Client: The target is nucleoside 2-deoxyribosyltransferase from Bifidobacterium.

Target sequence: METLIDENVEFTSSEPIYDFYVAGPFFTNTEVESMERLEKVLQDRHKKLFMPRFAGGQDSIAEDGGKAVFAKDVQAIRNSKAIIANLVDDDPGTLFEIGYAYALGKPVYLYNEGMEPGAKMNLMLVRSAKVILTGPADLEALLDSGEFEAVDVTIY

Starting minibinder: DEEIERLKEPFQEAALKLVALLVAKDRGDFGDDDELFNRLFDEVFDRFFEYSQRYYDAKRRNQ

Predicted complex (target, then binder):
Amino acid sequence: METLIDENVEFTSSEPIYDFYVAGPFFTNTEVESMERLEKVLQDRHKKLFMPRFAGGQDSIAEDGGKAVFAKDVQAIRNSKAIIANLVDDDPGTLFEIGYAYALGKPVYLYNEGMEPGAKMNLMLVRSAKVILTGPADLEALLDSGEFEAVDVTIY
Amino acid sequence: DEEIERLKEPFQEAALKLVALLVAKDRGDFGDDDELFNRLFDEVFDRFFEYSQRYYDAKRRNQ
């Protein structure tokens, strides 16, 4: 019998396959370029990544309404140690991935390129985040030394 | 674009409902009643997918 808090889950869980589930939109050139900058930092450091934009299955979307792609992505979130999510264009599909990962207890890394000190950020995103990164340099610093200069945000 | 902005909130609402349903499934709230879960999933997912398509179609038109 399972409960909302089940201490035995840790004994039966398979270990995560991926270091990061890499969330973010890829429908415009600007989005793809932003994703590529994020992915390059992780790839250069040999992180194990699930990257939905390369995962395939788009050919079958018309046949099943996207359910197979969705199931693959959900399972990949479950099999990841953490999620890193690119907030470019405030993509609601990315917000789904963040919300689900947070509910599973996965650390949430937010990546918001070009964000300046004092930038407004939604309260739910701020309080969900383990870390908020403003671009590739912040992510490099975090991965290489474990430290980076935190940026101030204005919660709204 | 006005349509993109108008679609964000209903898309986000649909996304949050889908998250809630998946979390409930993961917690075991449906037990062995796979038919109930699948029925609710189809309803919630189809709504989510409808808004997703409308939102991204609007973004593609304005690119």
């Amino acid at each position: 019998m399972e409960t909302l808090i089940d201490e035995n889950v840790e004994f039966t869980s398979s270990e995560p396959i991926y270091d990061f589930y890499v969330a973010g939109p890829f429908f415009t050139n600007t989005e793809v370029e932003s994703m590529e900058r994020l992915e390059k930092v992780l790839q250069d450091r040999h992180k194990k990544l699930f990257m939905p934009r390369f995962a395939g299955g788009q050919d079958s979307i018309a046949e099943d309404g996207g359910k197979a792609v969705f199931a693959k992505d959900v399972q990949a979130i479950r099999n990841s140690k953490a999620i890193i999510a690119n907030l470019v264009d405030d993509d609601p599909g990315t917000l789904f991935e963040i919300g689900y990962a947070y509910a599973l207890g996965k650390p949430v890394y937010l990546y918001n390129e070009g964000m300046e000190p004092g930038a407004k950020m939604n309260l739910m995103l701020v309080r969900s985040a383990k870390v908020i990164l403003t671009g590739p340099a912040d992510l490099e610093a975090l991965l290489d030394s474990g430290e980076f200069e935190a940026v101030d945000v204005t919660i709204y | 674009d006005e349509e993109i902005e108008r679609l964000k909130e209903p898309f986000q609402e649909a996304a949050l409902k889908l998250v809630a349903l998946l979390v409930a499934k993961d917690r075991g709230d449906f037990g062995d009643d796979d038919e109930l879960f699948n029925r609710l999933f189809d309803e919630v997912f189809d709504r989510f997918f409808e808004y997703s398509q409308r939102y991204y179609d609007a973004k593609r038109r304005n690119q």

Consultant: The structures here are computed, so every effect on binding is a prediction rather than a measurement.

Client: What do you predict for target engagement if the binder's Phe11 goes to Leu and Phe41 to Gly?

Consultant: Probably far weaker engagement. Phe11, in the first helix, rests on the target's Pro92, and Phe41, in the second, on its Lys67 and Phe70. With both changes, no reliable bound arrangement emerges. Glycine removes a large nonpolar surface and tends to destabilize helices, but either change could be responsible. The starting design remains the parent sequence.

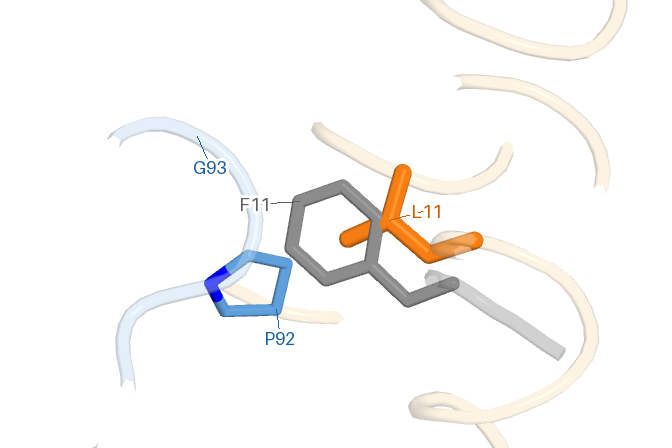
Phe11 to Leu near Pro92 and Gly93, with the old side chain gray, the new one orange and target residues blue. Each close-up shows one of several predicted models, with close polar atoms joined by dashes; a bond that most other predictions lack is treated as absent in the text.

Client: Would Phe45 to Tyr hurt how this binder sticks?

Consultant: No, it's predicted to help. In the second helix, Phe45 lies against the target's Gly66, Lys67 and Phe70. Tyrosine keeps the packing on Lys67 and Phe70 and hydrogen-bonds to the backbone of Gly65 and Gly66. Glycines leave a loop's backbone accessible, which probably suits the added hydroxyl. Tyr45 joins the parent sequence.

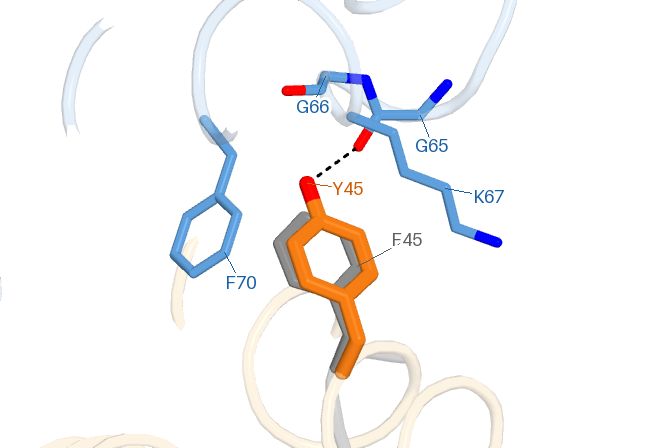
Phe45 to Tyr beside the target's Gly65, Gly66, Lys67 and Phe70.

Client: Do Ala15 to Met and Gln63 to His push affinity up or down?

Consultant: Down, in the prediction. Ala15, in the first helix, touches the target's Phe96; methionine also reaches Pro92, while the binder's Phe11 and Gln12 lose touch with Gly93 and Pro92 respectively. At the binder's tail, histidine gives up Gln63's contact with the target's Thr28. Crowding at 15 or that loss could explain it. Neither change stays.

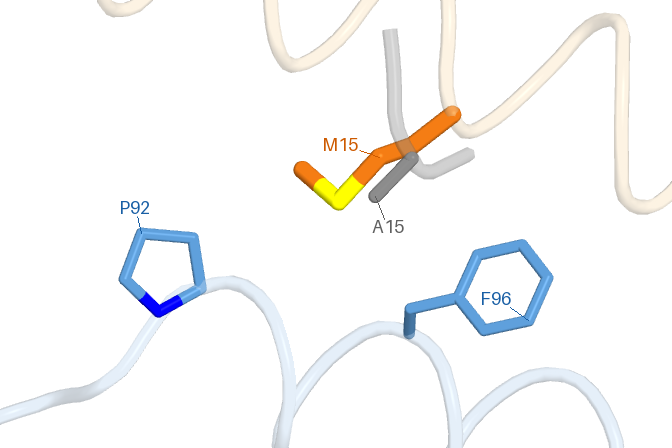
Ala15 to Met by the target's Pro92 and Phe96.

Client: I'm worried Phe37 to Met with Tyr45 to Trp might wreck binding. Should I be?

Consultant: Yes, binding is predicted to worsen greatly. Tryptophan keeps the hydrogen bond to the target's Gly65 but loses the one to Gly66, and the binder's Val23 leaves the target's Tyr100. The larger ring may fit poorly. Position 37 has no lasting target contact either way, though it could support the binder's fold. Both are dropped.

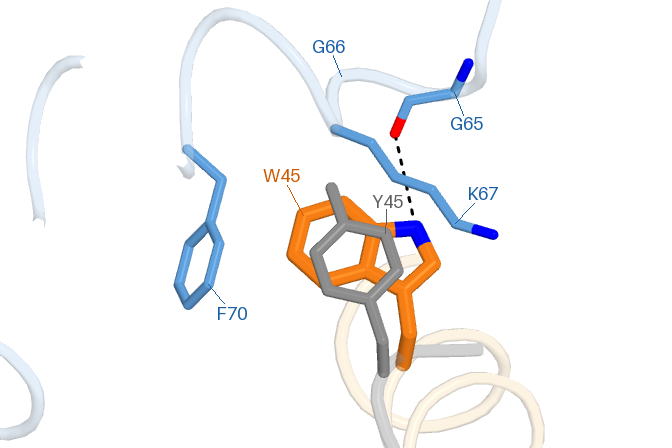
Tyr45 to Trp against the target's Gly65, Gly66, Lys67 and Phe70.

Client: Say whether Lys25 to Arg with Tyr55 to Asp hurts or helps.

Consultant: It hurts badly, by prediction. Neither residue at 25 holds onto the target. Aspartate at 55 still touches the target's Pro92, as tyrosine does, but the binder shifts and its Lys8 loses a salt bridge to Asp90. Plausibly, swapping a ring for negative charge is costly near the target's Asp89, Asp90 and Asp91, though this trial doesn't separate the changes. The parent sequence stands.

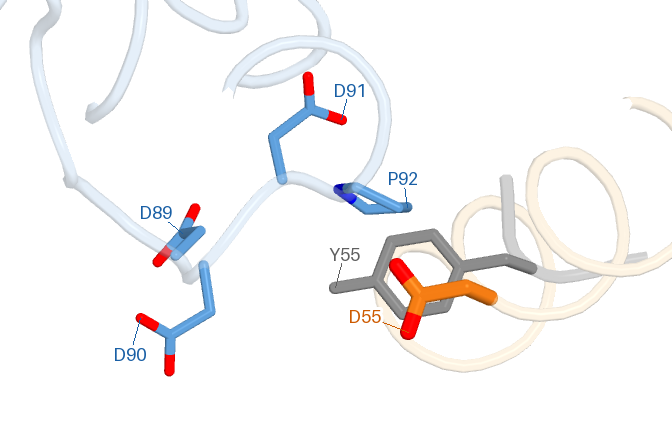
Tyr55 to Asp near the target's Asp89, Asp90, Asp91 and Pro92.

Client: Predict the consequence of Phe11 to Trp and Tyr56 to Arg.

Consultant: Probably weaker engagement. Trp11 keeps the target's Pro92 but trades Gly93 for Leu95. Arg56, in the second helix, stays on the target's Phe27 and replaces tyrosine's hydrogen bond to Asp91 with a salt bridge. Yet the binder moves, and its Gln12 loses Pro92 and Leu95. Either new side chain may disturb the fit, so neither carries forward.

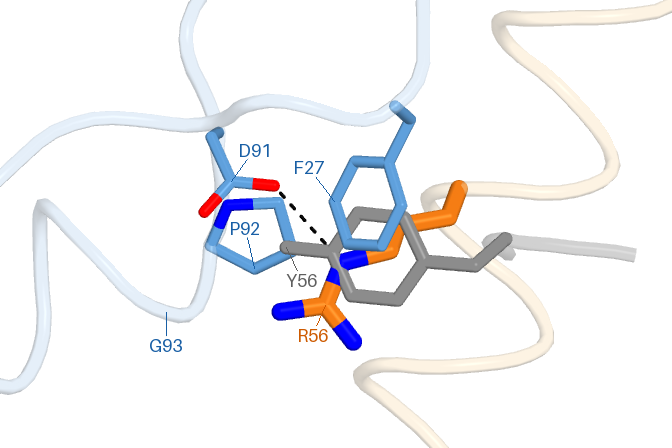
Tyr56 to Arg among the target's Phe27, Asp91, Pro92 and Gly93.

Client: Would Val19 to Leu with Phe49 to Tyr hurt binding?

Consultant: No, it should help, according to the model. Both keep their target partners: Phe96, Gly99 and Tyr100 for position 19, Ile61 and Gly65 for 49. The binder's Tyr45 gains a hydrogen bond to the backbone of Lys67, while Lys8, Phe11 and Gln12 shed contacts. Leucine may fill its nonpolar patch better and favors helices more than valine does, but this trial can't assign credit. Both enter the parent sequence.

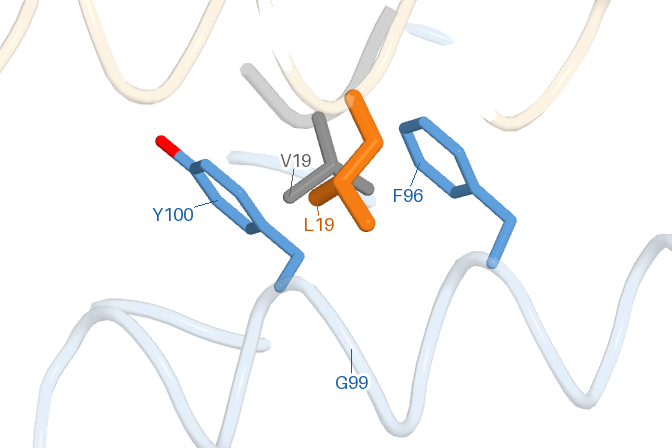
Val19 to Leu against the target's Phe96, Gly99 and Tyr100.

Client: I'd welcome your opinion on which way Leu22 to Met and Tyr56 to His move affinity.

Consultant: Up, as modelled. Met22, in the first helix, keeps leucine's contacts with the target's Phe70, Phe96 and Tyr100 and adds Val74, perhaps because its flexible chain reaches farther. His56 preserves tyrosine's packing on Phe27 and hydrogen bond to Asp91 with a smaller ring. Either could supply the gain, and both are carried forward.

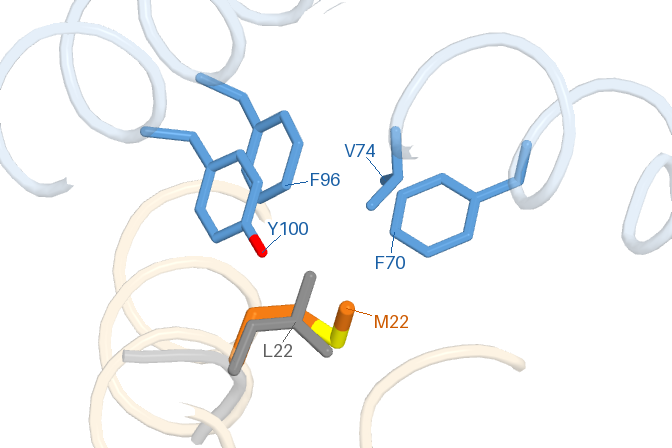
Leu22 to Met among the target's Phe70, Val74, Phe96 and Tyr100.

Client: Should I worry that Gln12 to Ser might wreck binding?

Consultant: No, it seems to leave predicted binding alone. Serine touches the target's Pro92 just as glutamine does, suggesting the longer side chain adds little. With nothing gained, Gln12 stays.

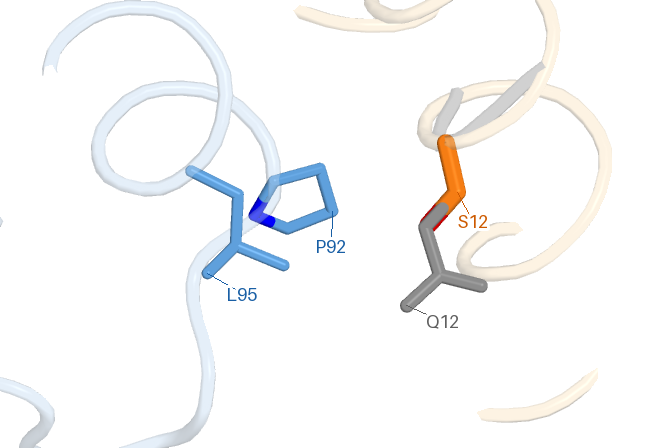
Gln12 to Ser near the target's Pro92 and Leu95.

Client: Does Asp26 to Leu with Arg60 to Met hurt or help?

Consultant: Neither, in the prediction. Asp26, in the first helix, forms a salt bridge with the target's Arg78 and a hydrogen bond with Tyr100. Leucine gives these up and leans on Leu104, so nonpolar packing may offset the loss. Met60, late in the second helix, rests on the target's Phe27 as arginine does. The parent sequence is unchanged.

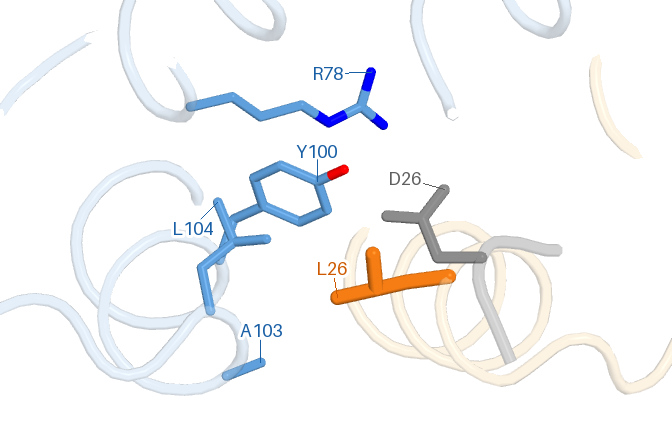
Asp26 to Leu near the target's Arg78, Tyr100, Ala103 and Leu104.

Client: What would Tyr49 to Phe do to engagement?

Consultant: Probably nothing appreciable. Either ring lies against the target's Ile61 and Gly65, so the hydroxyl looks dispensable. That suggests Leu19 supplied the earlier paired gain, although the sequence has changed since. Tyr49 stays.

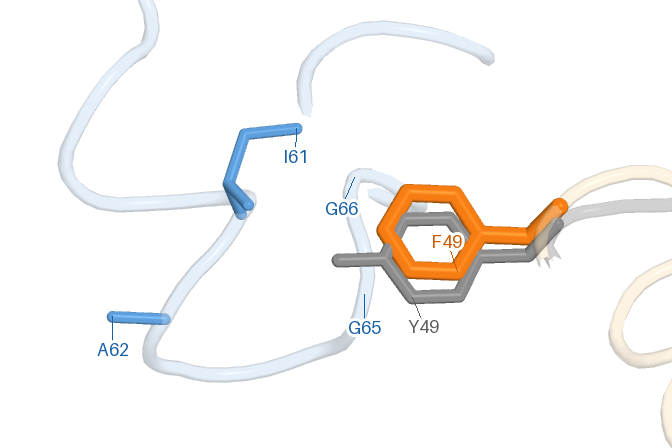
Tyr49 to Phe beside the target's Ile61, Ala62, Gly65 and Gly66.

Client: Would Val44 to Ala with Arg60 to Met hurt how the binder sticks?

Consultant: Yes, it's predicted to hurt. Position 44, in the second helix, has no persistent target contact with either residue, and Met60 still meets the target's Phe27. The contacts don't explain the decline, and the pair is dropped.

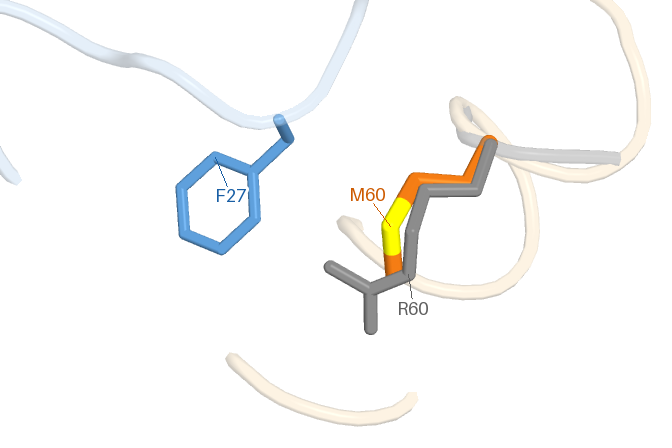
Arg60 to Met next to the target's Phe27.

Client: Does Arg60 to Met alone push affinity up or down?

Consultant: Neither direction, the model suggests. The contact with the target's Phe27 persists, and the binder's Lys8 gains a salt bridge to Asp90 without evident benefit. This points to Val44 to Ala as the cause of the previous decline, perhaps through looser packing within the binder. Arg60 is retained.

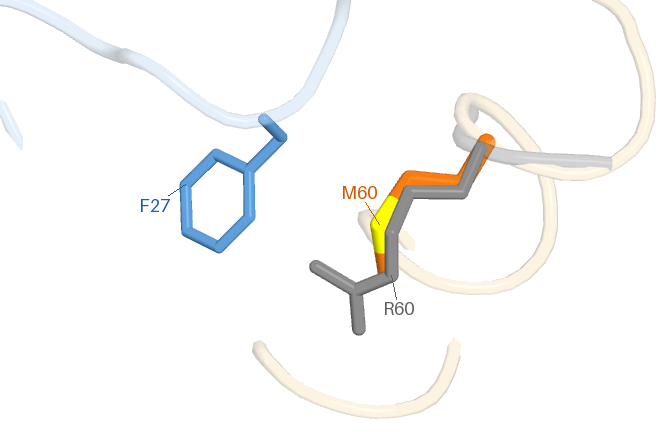
Arg60 to Met, made alone, with the target's Phe27.

Client: I'm worried about Ala15 to Leu. Should I be?

Consultant: Yes, predicted binding worsens sharply. Ala15 now sits against the target's Pro92. Leucine adds Phe96, but the binder's Met22 loses Phe96, His56 stops packing on Asp91, and Lys59 leaves Thr28. I infer that bulk here wedges the surfaces apart, which also fits the methionine trial. Alanine stays.

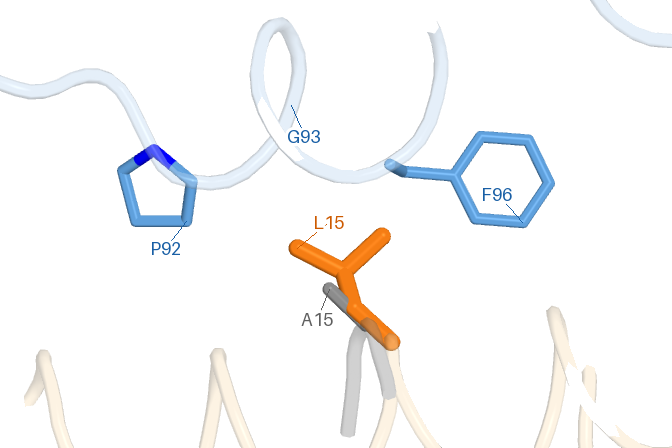
Ala15 to Leu by the target's Pro92, Gly93 and Phe96.

Client: Say whether Pro10 to Lys with Asp34 to Glu hurts or helps.

Consultant: Neither is expected. These positions, in the first and second helices respectively, make no stable target contact before or after. Contacts around the target's Asp90 to Gly93 reshuffle with no apparent net effect, and the parent sequence stands.

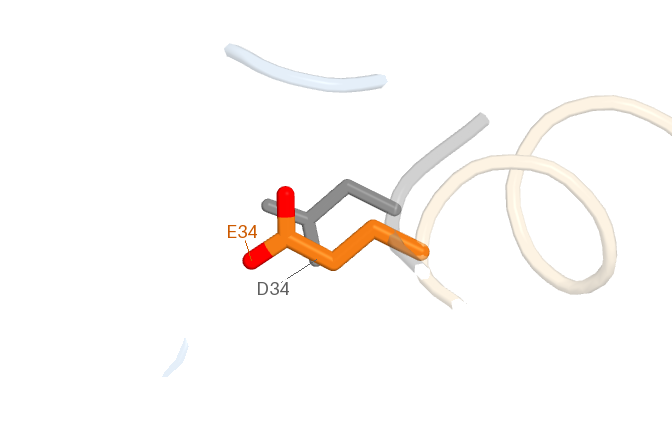
Asp34 to Glu, with no target residue close enough to draw.

Client: Predict the consequence of Tyr49 to Phe together with Arg60 to Met.

Consultant: Probably no change in engagement, as with each alone. Phe49 keeps the target's Ile61 and Gly65, and Met60 keeps Phe27. Salt bridges appear from the binder's Lys8 to Asp90 and from its Asp46 to Lys67, but seem to add little. Neither change is adopted.

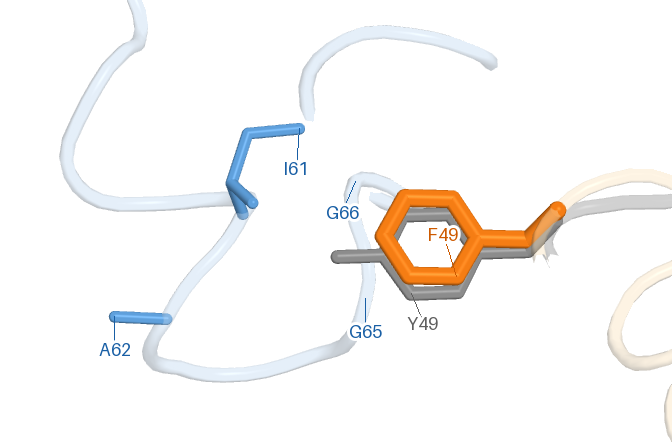
Tyr49 to Phe near the target's Ile61, Ala62, Gly65 and Gly66.

Client: Would Lys17 to Glu hurt binding?

Consultant: No, likely no real effect. Neither side chain at this first-helix position engages the target, which probably explains why reversing the charge is tolerated. The binder's Gln12 picks up the target's Leu95, but Lys17 stays.

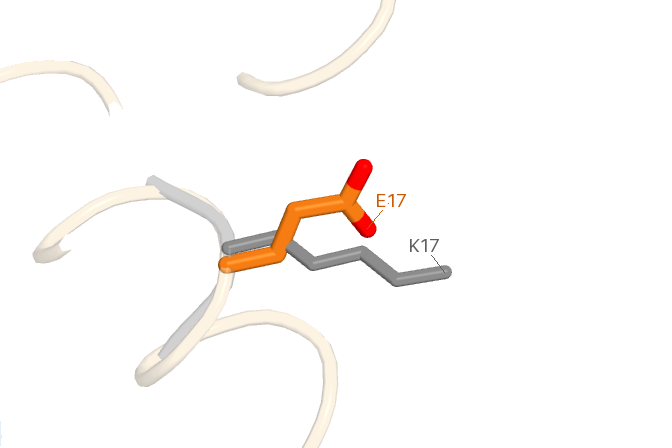
Lys17 to Glu, with no target residue near enough to show.

Client: Which design comes out best?

Consultant: The one with Val19 to Leu, Leu22 to Met, Phe45 to Tyr, Phe49 to Tyr and Tyr56 to His. It is predicted to bind far better than the start, with a confidently modelled interface.

Final sequence: DEEIERLKEPFQEAALKLLALMVAKDRGDFGDDDELFNRLFDEVYDRFYEYSQRYHDAKRRNQ

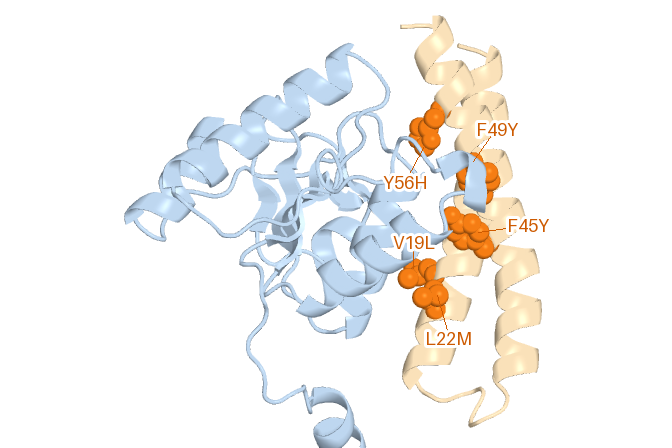
The final complex, with the target pale blue, the binder pale orange and side chains that differ from the start as orange spheres.

Client: What does this target want from a binder?

Consultant: The predictions favor a nonpolar center, with the binder's Leu18, Leu19, Met22 and Phe41 covering the target's patch of Phe70, Val74, Phe96 and Tyr100. They favor small alanine at binder position 15, and tyrosine at 45 to combine packing with hydrogen bonds to the target's Gly65 and Gly66 backbone. Either Phe or Tyr serves at 49.

Around the target's Pro92, they favor keeping the binder's Phe11 and Tyr55. Nearby, His56 offers a ring to the target's Phe27 and a hydrogen bond to Asp91, while Lys59 pairs with Glu31 and Asp89. Binder positions 10, 12, 17, 26, 34 and 60 tolerate the substitutions tried.

Avoid bulk at 15, and probably trimming Val44. Treat Leu or Trp at 11, Gly41, Trp45, Asp55 and Arg56 with caution, although each appears only alongside another change. Overall, the predictions favor a close fit over simply adding bulk or salt bridges.